Designing a nanobody against a conserved bacterial protein

Target sequence: MTPTFSDLAEAQYLLLTTFTKDGRPKPVPIWAALDTDRGDRLLVITEKKSWKVKRIRNTPRVTLATCTLRGRPTSEAVEATAAILDESQTGAVYDAIVKRYGIQGKLFTFVSKLRGGMRNNIGLELKVAESETG

Starting nanobody sequence: QVQLVESGGGLVQAGDSLRLSCAASGLTDDDHIRGWFRQAPGREREFVASIVWKDGNTYGTDSVKGRFAISRDNAKNTMYLQMNSLKPEDTAVYYCAAAYFSSDFLAFEYWGQGTQVTVSS

Predicted complex (target, then binder):
């Protein structure tokens, strides 16, 4: 079924699909954490030089579905937009991941920082395309 | 086909030392994390310590800092937890686990069956 924003915010893993210039889908599993300060977006840590970041720079339209650890979709996909956050926000995004995922989030942050940390990683914001409630 | 097998648990007295072992099979790359968790009766499972398999960097919880040390023997594909100055509050079932990670997430996917450590006063 079609997931709500709440369903996406509560899911252990999301399938983030980015698109090539010619529209081909490139799905990957990710962690995403609700931004508790704003409430209208999900926050993601990813590698700054990854293909998903390059694709988002070119085409900010993405889709989100819930998925398994291995990326098998467990919901229908919904339309969303992705934006690359300023690097000054990267620390706050790690904090959101820790808040959402607890000790596994702390361990992820530790490993991520060993592999270059803020120099190599960047935050994304994901906003679901507004649906009309009612 | 990944298997993790703990050994070395038992009954000891406060102040004693104990070394736990976790032998792994089926882990085919070195780009993973292994760790120890523990669960006392009526409590949630808690993280104890971990080691990044490729480079040996360790991360441990504050409650055991200075008393427990995690280590590896790459040739035997075995992780160890050296537990010194044991206290009754260390009594728990100890689990080894292995995590798969990427730039986007981390997941402890594989778990052992656990070994009981009981520390009497």
């Amino acid at each position: 079924m079609t997931p709500t924003f709440s369903d996406l915010a509560e899911a252990q893993y999301l399938l983030l699909t980015t698109f090539t210039k010619d529209g081909r889908p490139k799905p990957v599993p990710i962690w995403a954490a609700l931004d508790t300060d704003r409430g209208d977006r999900l926050l993601v840590i990813t590698e700054k030089k990854s293909w998903k970041v390059k694709r988002i720079r070119n085409t900010p339209r993405v889709t989100l579905a819930t998925c398994t650890l291995r990326g098998r979709p467990t919901s229908e996909a919904v339309e969303a937009t992705a934006a690359i956050l300023d690097e000054s926000q990267t620390g706050a995004v790690y904090d959101a991941i820790v808040k959402r995922y607890g000790i596994q989030g702390k361990l992820f942050t530790f490993v991520s920082k060993l592999r270059g940390g803020m120099r190599n990683n960047i935050g994304l914001e994901l906003k679901v395309a507004e649906s009309e409630t009612g | 086909q990944v298997q993790l097998v703990e050994s070395g648990g038992g009954l000891v007295q406060a102040g004693d030392s104990l070394r736990l072992s976790c032998a792994a099979s089926g882990l085919t790359d070195d780009d993973h994390i292994r760790g120890w968790f523990r669960q006392a009766p009526g409590r949630e499972r808690e993280f104890v310590a971990s080691i990044v398999w490729k480079d040996g960097n360790t991360y441990g919880t504050d409650s055991v800092k200075g008393r427990f040390a995690i280590s590896r023997d790459n040739a035997k594909n075995t992780m160890y937890l050296q537990m010194n100055s044991l206290k009754p509050e260390d009594t728990a079932v100890y689990y080894c686990a292995a995590a798969y990670f990427s730039s986007d997430f981390l997941a402890f996917e594989y778990w052992g069956q656990g070994t009981q450590v009981t520390v009497s006063s």

The site on this conserved bacterial protein combines a largely hydrophobic helical surface (Ile103, Leu107, Phe108, Phe110, Val111, Leu114) with a patch of strands and loops (Tyr13, Pro29, Ile30, Trp31, Leu69). The target's Thr46, Glu47, Lys52, Gln104, Arg70 and Arg115 add polar and charged groups. The starting nanobody reaches both regions with CDR3, while CDR2 and single residues from CDR1 and the framework meet the helical surface.

Residues are numbered sequentially along each chain, not by an antibody scheme. All structures and binding outcomes here are computed, and none has been checked by experiment. Each candidate is made from, and compared with, the baseline: the best design so far.

Problem 1. What happens with glycine in place of Ser50 and isoleucine in place of Val52, both in the nanobody's CDR2?

Solution. The candidate is predicted to bind worse, so the baseline stays. Ser50 rests against the target's Leu107, and glycine, with no side chain, gives up that contact. Ile52 meets the target's Val111 just as valine does. The lost contact may explain the decline, though the two mutations are not tested apart.

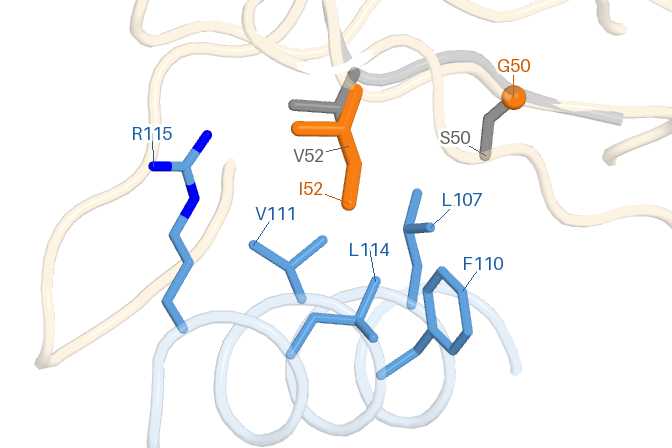
Isoleucine at 52 and glycine at 50 near the target's Leu107 and Val111, with old side chains gray, new ones orange and target residues blue. In every panel, a dashed line is a polar contact in that particular model; the text follows the consensus of the predictions, so the two can differ.

Problem 2. How does CDR3 respond to arginine in place of Ser102 and aspartate in place of Ser103?

Solution. Predicted affinity is about the same, and neither mutation is kept. Both serines only brush the target. Arg102 likewise just grazes the target's Leu69 and Phe108, while Asp103 puts a negative charge near the target's Glu47. Neither new charge finds a salt-bridge partner.

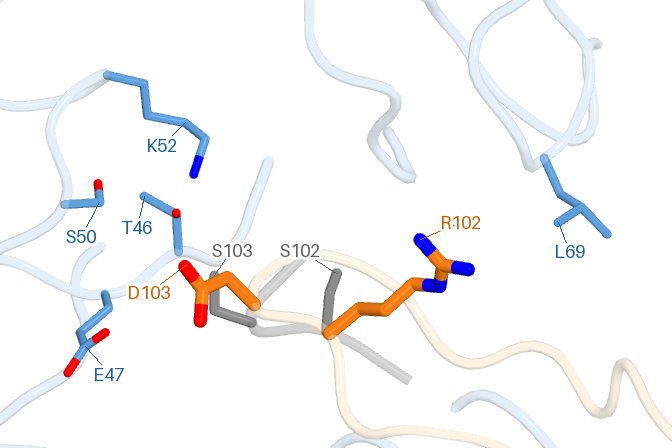
Aspartate at 103 and arginine at 102, with the target's Glu47, Lys52 and Leu69.

Problem 3. What follows from histidine in place of Tyr100 and glycine in place of Leu106, both in CDR3?

Solution. The modelled interaction gets much weaker, and the baseline stands. Position 100 has no lasting contact with either side chain. Leu106, however, nestles against the target's Trp31, Leu107 and Phe108, whereas glycine only skims the surface. Emptying this hydrophobic space is the likelier cause.

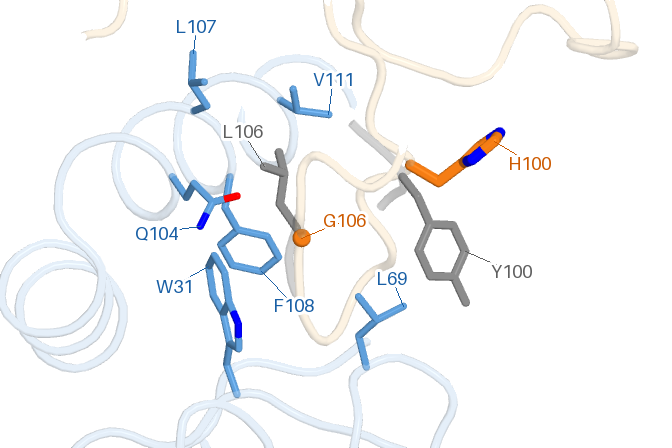
Glycine at 106 and histidine at 100, with the target's Trp31, Leu107 and Phe108.

Problem 4. What is the effect of threonine in place of Asp55 in CDR2 and tyrosine in place of Phe101 in CDR3?

Solution. Predicted binding is essentially unchanged, so the pair is set aside. Neither residue at 55 engages the target steadily. Tyr101 lies against the target's Val111 as phenylalanine does, and its added hydroxyl appears to make little difference.

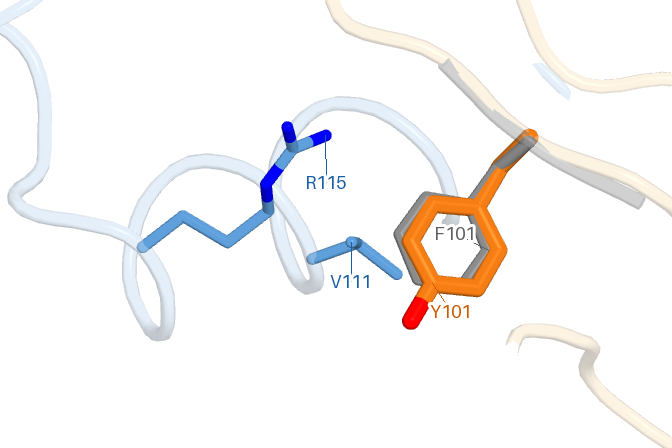
Tyrosine at 101 beside the target's Val111 and Arg115.

Problem 5. How does a candidate fare with proline in place of Asp104 and tyrosine in place of Phe108 in CDR3?

Solution. The pair is predicted to impair binding severely and is dropped. Asp104 forms a salt bridge with the target's Lys52, a hydrogen bond to Thr46 and a backbone hydrogen bond with Trp31. Proline, lacking both a carboxylate and a backbone NH, keeps only the contact with the target's Ile30. Meanwhile Tyr108 still touches the target's Gln104 but loses Leu107. Either mutation could contribute.

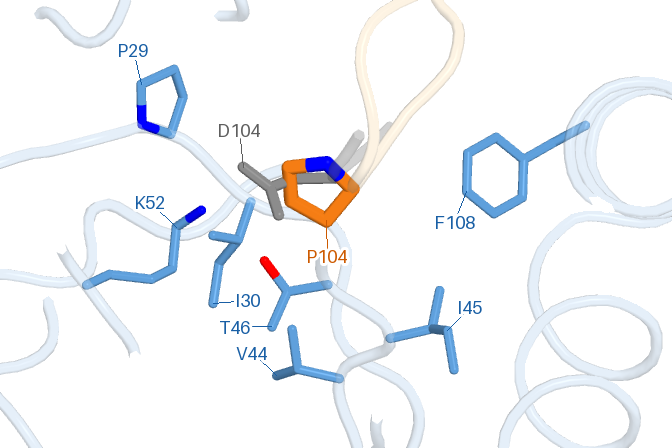
Proline at 104 among the target's Ile30, Thr46 and Lys52.

Problem 6. What comes of asparagine in place of Asp31 in CDR1 and methionine in place of Phe105 in CDR3?

Solution. Predicted affinity increases, and this candidate becomes the baseline. Position 31 merely grazes the target's Arg115 before and after. Met105 touches the same target residues as phenylalanine: Tyr13, Pro29, Ile30, Trp31 and Leu69. Elsewhere, the nanobody's Ile33 loses the target's Val111, and its Leu106 loses the target's Trp31. Flexible methionine may fit the patch more comfortably than a rigid ring, but the contacts do not explain the gain.

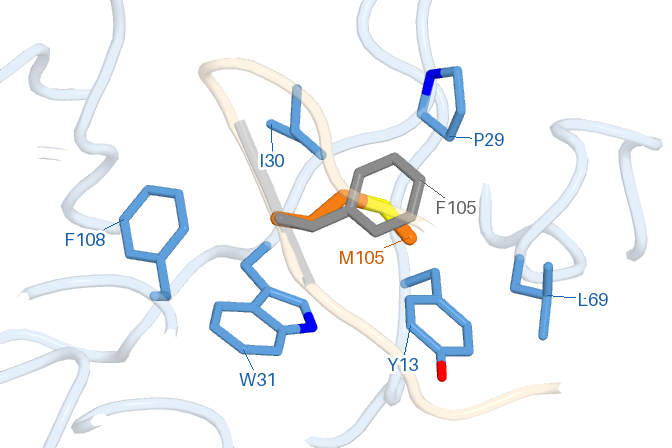
Methionine at 105 with the target's Tyr13, Pro29, Ile30, Trp31 and Leu69.

Problem 7. What does asparagine do in place of both Phe101 and Glu109 in CDR3?

Solution. This candidate is predicted to bind far worse and is not kept. Phe101 lies against the target's Val111 and Arg115, and asparagine trades that packing for a hydrogen bond to Arg115. Asn109 still touches the target's Leu69 but, being neutral, loses glutamate's salt bridge with Arg70. Both losses are plausible causes.

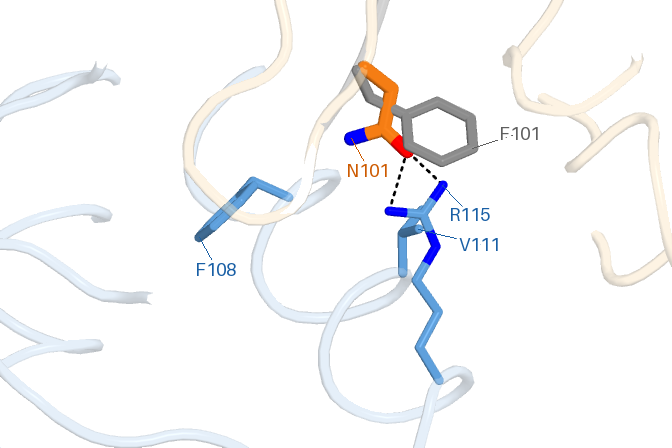
Asparagine at 101 near the target's Val111 and Arg115.

Problem 8. At the same positions, what about tyrosine in place of Phe101 and tryptophan in place of Glu109?

Solution. Predicted affinity decreases sharply, leaving the baseline as it is. Tyr101 preserves the contacts with the target's Val111 and Arg115. Trp109 leans on the target's Leu69 and Arg70 but cannot form the salt bridge. Nearby contacts shift too, with Met105 losing the target's Leu69. Since tyrosine at 101 is tolerated in Problem 4, the loss of Glu109, shared with Problem 7, is the main suspect.

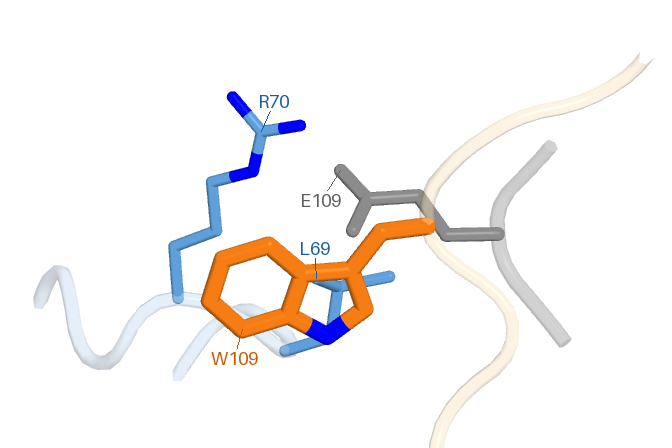
Tryptophan at 109 beside the target's Leu69 and Arg70.

Problem 9. What results from arginine in place of Tyr100 and valine in place of Ala107 in CDR3?

Solution. The pair is predicted to improve binding, and both mutations enter the baseline. Ala107 touches only the target's Tyr13 at this stage, while the larger valine also reaches Trp31 and Leu69. Arg100 replaces a residue with no steady contact and sits near the target's Arg70, a potential repulsion. The nanobody's Ser103 gains a hydrogen bond to the target's Thr46, as its Asp104 loses the backbone bond with Trp31. Fuller hydrophobic packing by valine is the likelier benefit, although it is not isolated.

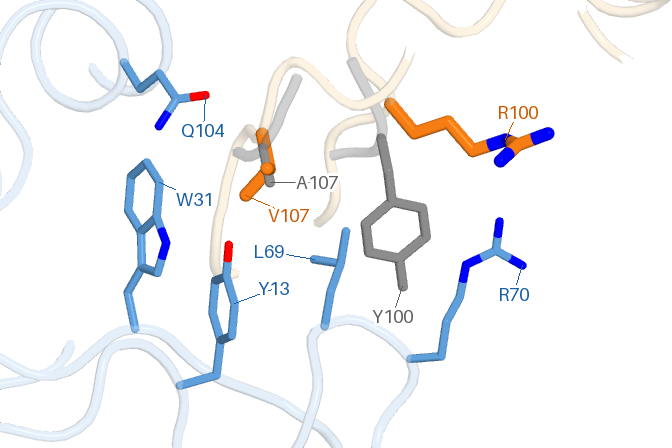
Valine at 107 and arginine at 100, with the target's Tyr13, Trp31, Leu69 and Arg70.

Problem 10. What is the effect of isoleucine in place of Asn57 in CDR2 and valine in place of Phe101 in CDR3?

Solution. The modelled interaction holds about level, and the baseline is retained. Ile57 meets the target's Phe110 and Leu114, as asparagine does. The smaller Val101 only brushes the target's Val111 and Arg115. Unless the mutations offset each other, a ring at 101 seems dispensable.

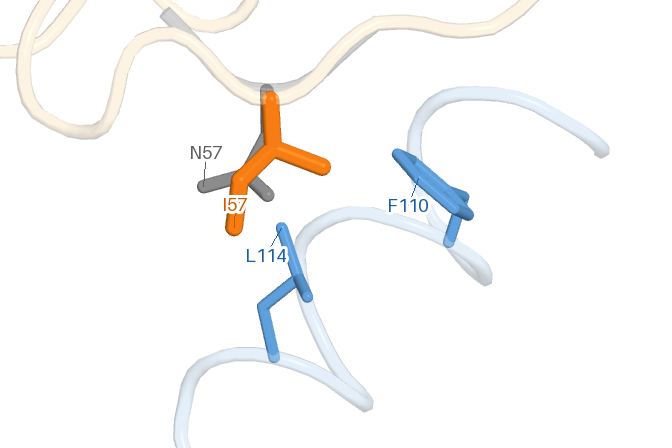
Isoleucine at 57 beside the target's Phe110 and Leu114.

Problem 11. What if isoleucine in place of Asn57 is paired with asparagine in place of Asp104?

Solution. Little changes in predicted binding, and neither mutation is adopted. Ile57 again keeps the contacts with the target's Phe110 and Leu114. Asn104 touches the target's Ile30 and Thr46 but loses the hydrogen bond to Thr46 and the salt bridge with Lys52. The charge at 104 thus looks less important than its bonds suggest, so the result in Problem 5 may owe more to proline's backbone constraint or to Tyr108.

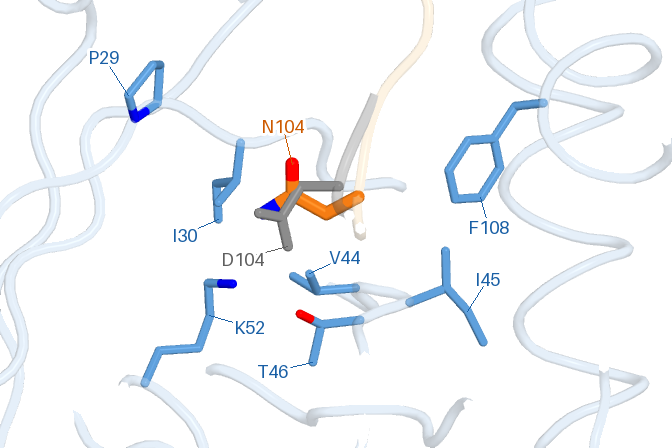
Asparagine at 104 among the target's Ile30, Thr46 and Lys52.

Problem 12. How does the nanobody fare with tyrosine in place of Asn57 in CDR2 and leucine in place of Phe108 in CDR3?

Solution. These mutations are expected to hurt binding and are discarded. Tyr57 keeps the target's Leu114 but loses Phe110. Leu108 retains its contact and backbone hydrogen bond with the target's Gln104 but no longer reaches Leu107. The nanobody's Ser103 also loses its hydrogen bonds to the target's Thr46 and Lys52. Thinner coverage of the helical surface may contribute, with neither mutation singled out.

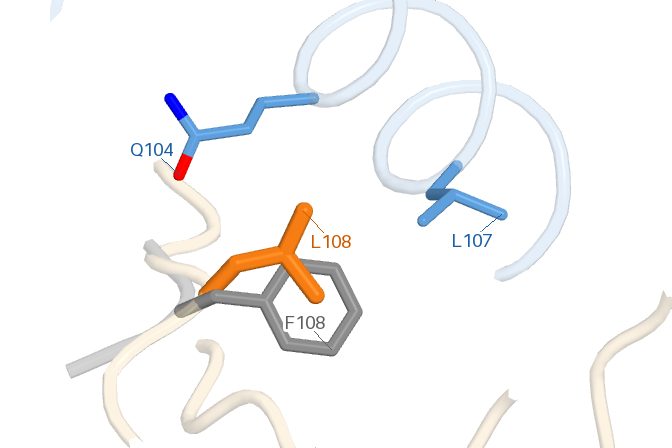
Leucine at 108 near the target's Gln104 and Leu107.

Problem 13. What happens with phenylalanine in place of Met105 and alanine in place of Val107, the starting residues at these CDR3 positions?

Solution. The modelled interaction gets weaker, so methionine and valine stay. Phe105 misses the target's Tyr13 and Ile30, and Ala107 misses Trp31. The nanobody's Ser103 loses both hydrogen bonds, though its Asp104 regains the backbone bond with the target's Trp31. Because Asn31 and Arg100 remain in the nanobody, this comparison supports Met105 and Val107 as a pair, without dividing the credit.

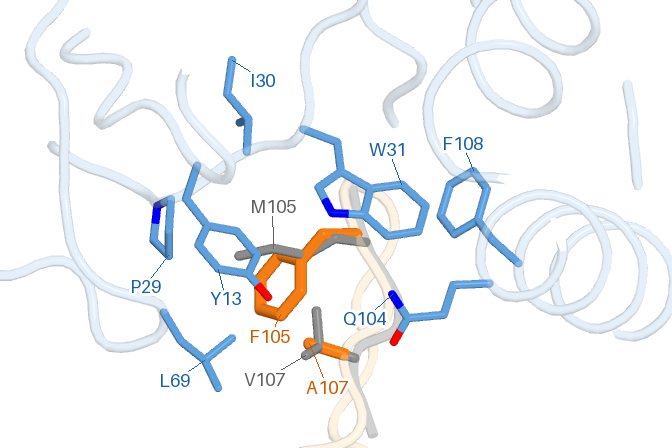
Phenylalanine at 105 and alanine at 107, with the target's Tyr13, Ile30 and Trp31.

Problem 14. What follows from glutamate in place of Asp104 and lysine in place of Leu106 in CDR3?

Solution. The candidate is predicted to bind much worse and is rejected. In the baseline, Asp104 bonds with the target's Thr46 and Lys52, and Leu106 sits against the target's Leu107 and Phe108. The new complex cannot be placed reliably, so its contacts are unknown. Lysine's charge would probably suit that hydrophobic spot poorly, and the longer glutamate might also fit badly.

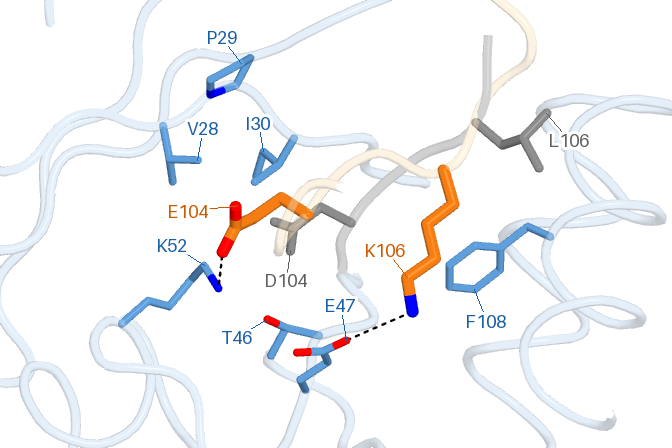
Glutamate at 104 and lysine at 106, with the target's Thr46, Lys52 and Phe108.

Problem 15. What comes of histidine in place of Ser103 and lysine in place of Met105 in CDR3?

Solution. Predicted affinity decreases greatly, and the baseline holds. His103 stays against the target's Glu47 but lacks serine's hydrogen bonds to Thr46 and Lys52. Lys105 bonds to the backbone of the target's Pro29 and touches Ile30 and Trp31, yet loses Tyr13 and Leu69. That bond seems poor compensation for lost packing and a charge in a hydrophobic patch, though histidine may share the responsibility.

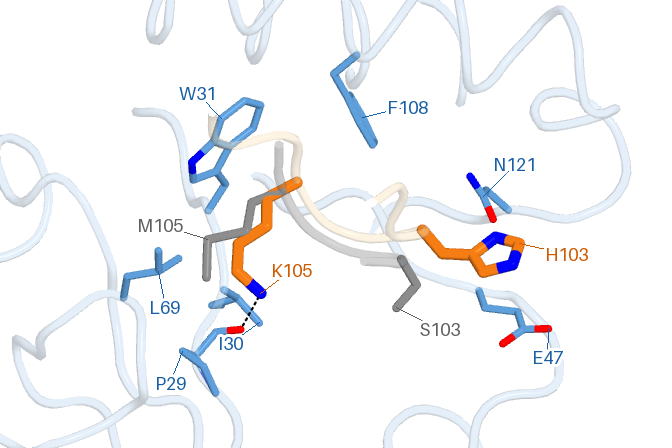
Lysine at 105 and histidine at 103, with the target's Pro29, Ile30, Trp31 and Glu47.

Problem 16. What is the outcome with arginine in place of Ser50 in CDR2 and leucine in place of Val107 in CDR3?

Solution. The pair is expected to hurt binding badly and is not carried forward. In the baseline, Ser50 grazes the target's Leu107, and Val107 fits against the target's Tyr13, Trp31 and Leu69. No trustworthy arrangement emerges for the new complex. Both replacements are larger and arginine is charged, so crowding or a buried charge is possible but unconfirmed.

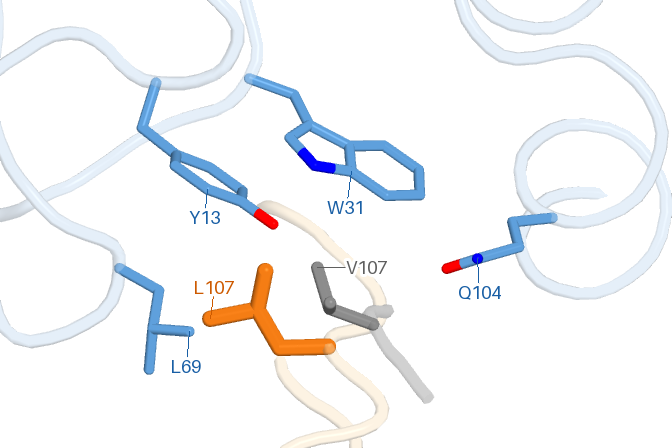
Leucine at 107 with the target's Tyr13, Trp31 and Leu69.

Problem 17. What about isoleucine in place of Met105 and proline in place of Leu106 in CDR3?

Solution. The modelled interaction gets far weaker, and the baseline is unchanged. Met105 spans the patch around the target's Trp31, and Leu106 meets the target's Leu107 and Phe108, but the candidate's position is too uncertain to assign new contacts. Branched isoleucine and ring-locked proline both restrict the backbone and may distort the loop despite being nonpolar.

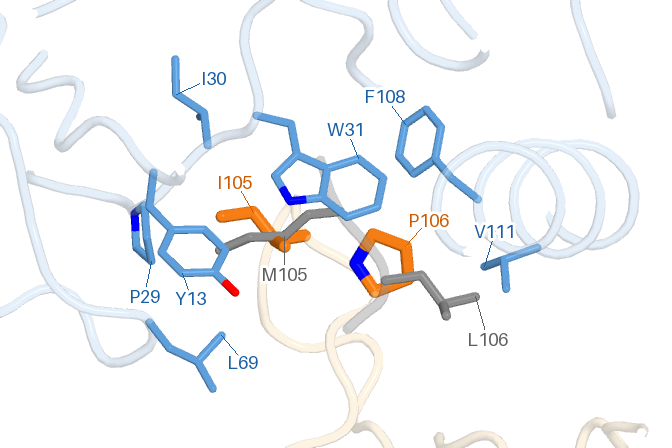
Isoleucine at 105 and proline at 106, with the target's Tyr13, Trp31, Leu69 and Phe108.

The best design overall is the candidate from Problem 9, carrying Asn31, Arg100, Met105 and Val107. It is predicted to bind far better than the starting nanobody, and its interface is modelled with confidence.

Final nanobody sequence: QVQLVESGGGLVQAGDSLRLSCAASGLTDDNHIRGWFRQAPGREREFVASIVWKDGNTYGTDSVKGRFAISRDNAKNTMYLQMNSLKPEDTAVYYCAAARFSSDMLVFEYWGQGTQVTVSS

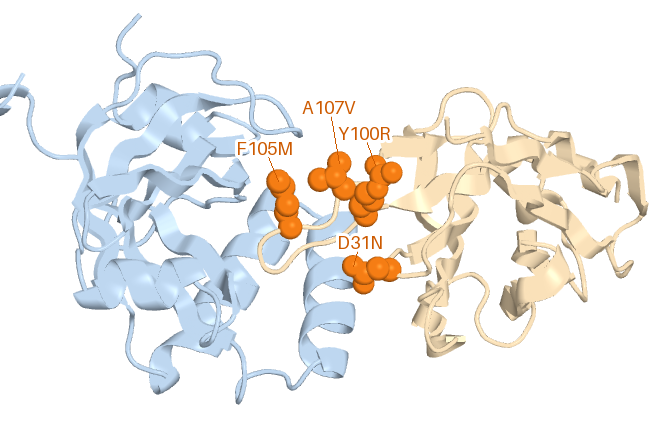
The whole final complex, with the target pale blue, the nanobody pale orange and side chains that differ from the start as orange spheres.

The predictions favor a binder with a well-fitted hydrophobic stretch in CDR3. Methionine at 105 and valine at 107 together cover the patch around the target's Tyr13, Trp31 and Leu69. Leucine at 106 and phenylalanine at 108 reach the target's Leu107, with the nanobody's Phe47 and Tyr59 completing the coverage there.

Around this core, the predictions favor glutamate at 109 to pair with the target's Arg70, and small polar residues at 103 and 104 facing the target's Thr46 and Lys52, though the charge at 104 appears optional. Nanobody position 57 tolerates isoleucine, and 101 tolerates tyrosine or valine, without predicted gain.

Because every mutation is tested with a partner, the warnings are inferences. The predictions argue against lysine at 105 or 106, proline at 104 or 106, glycine at 106, and giving up Glu109. They also counsel caution in replacing Ser50 or Phe108 of the nanobody, or going larger than valine at 107.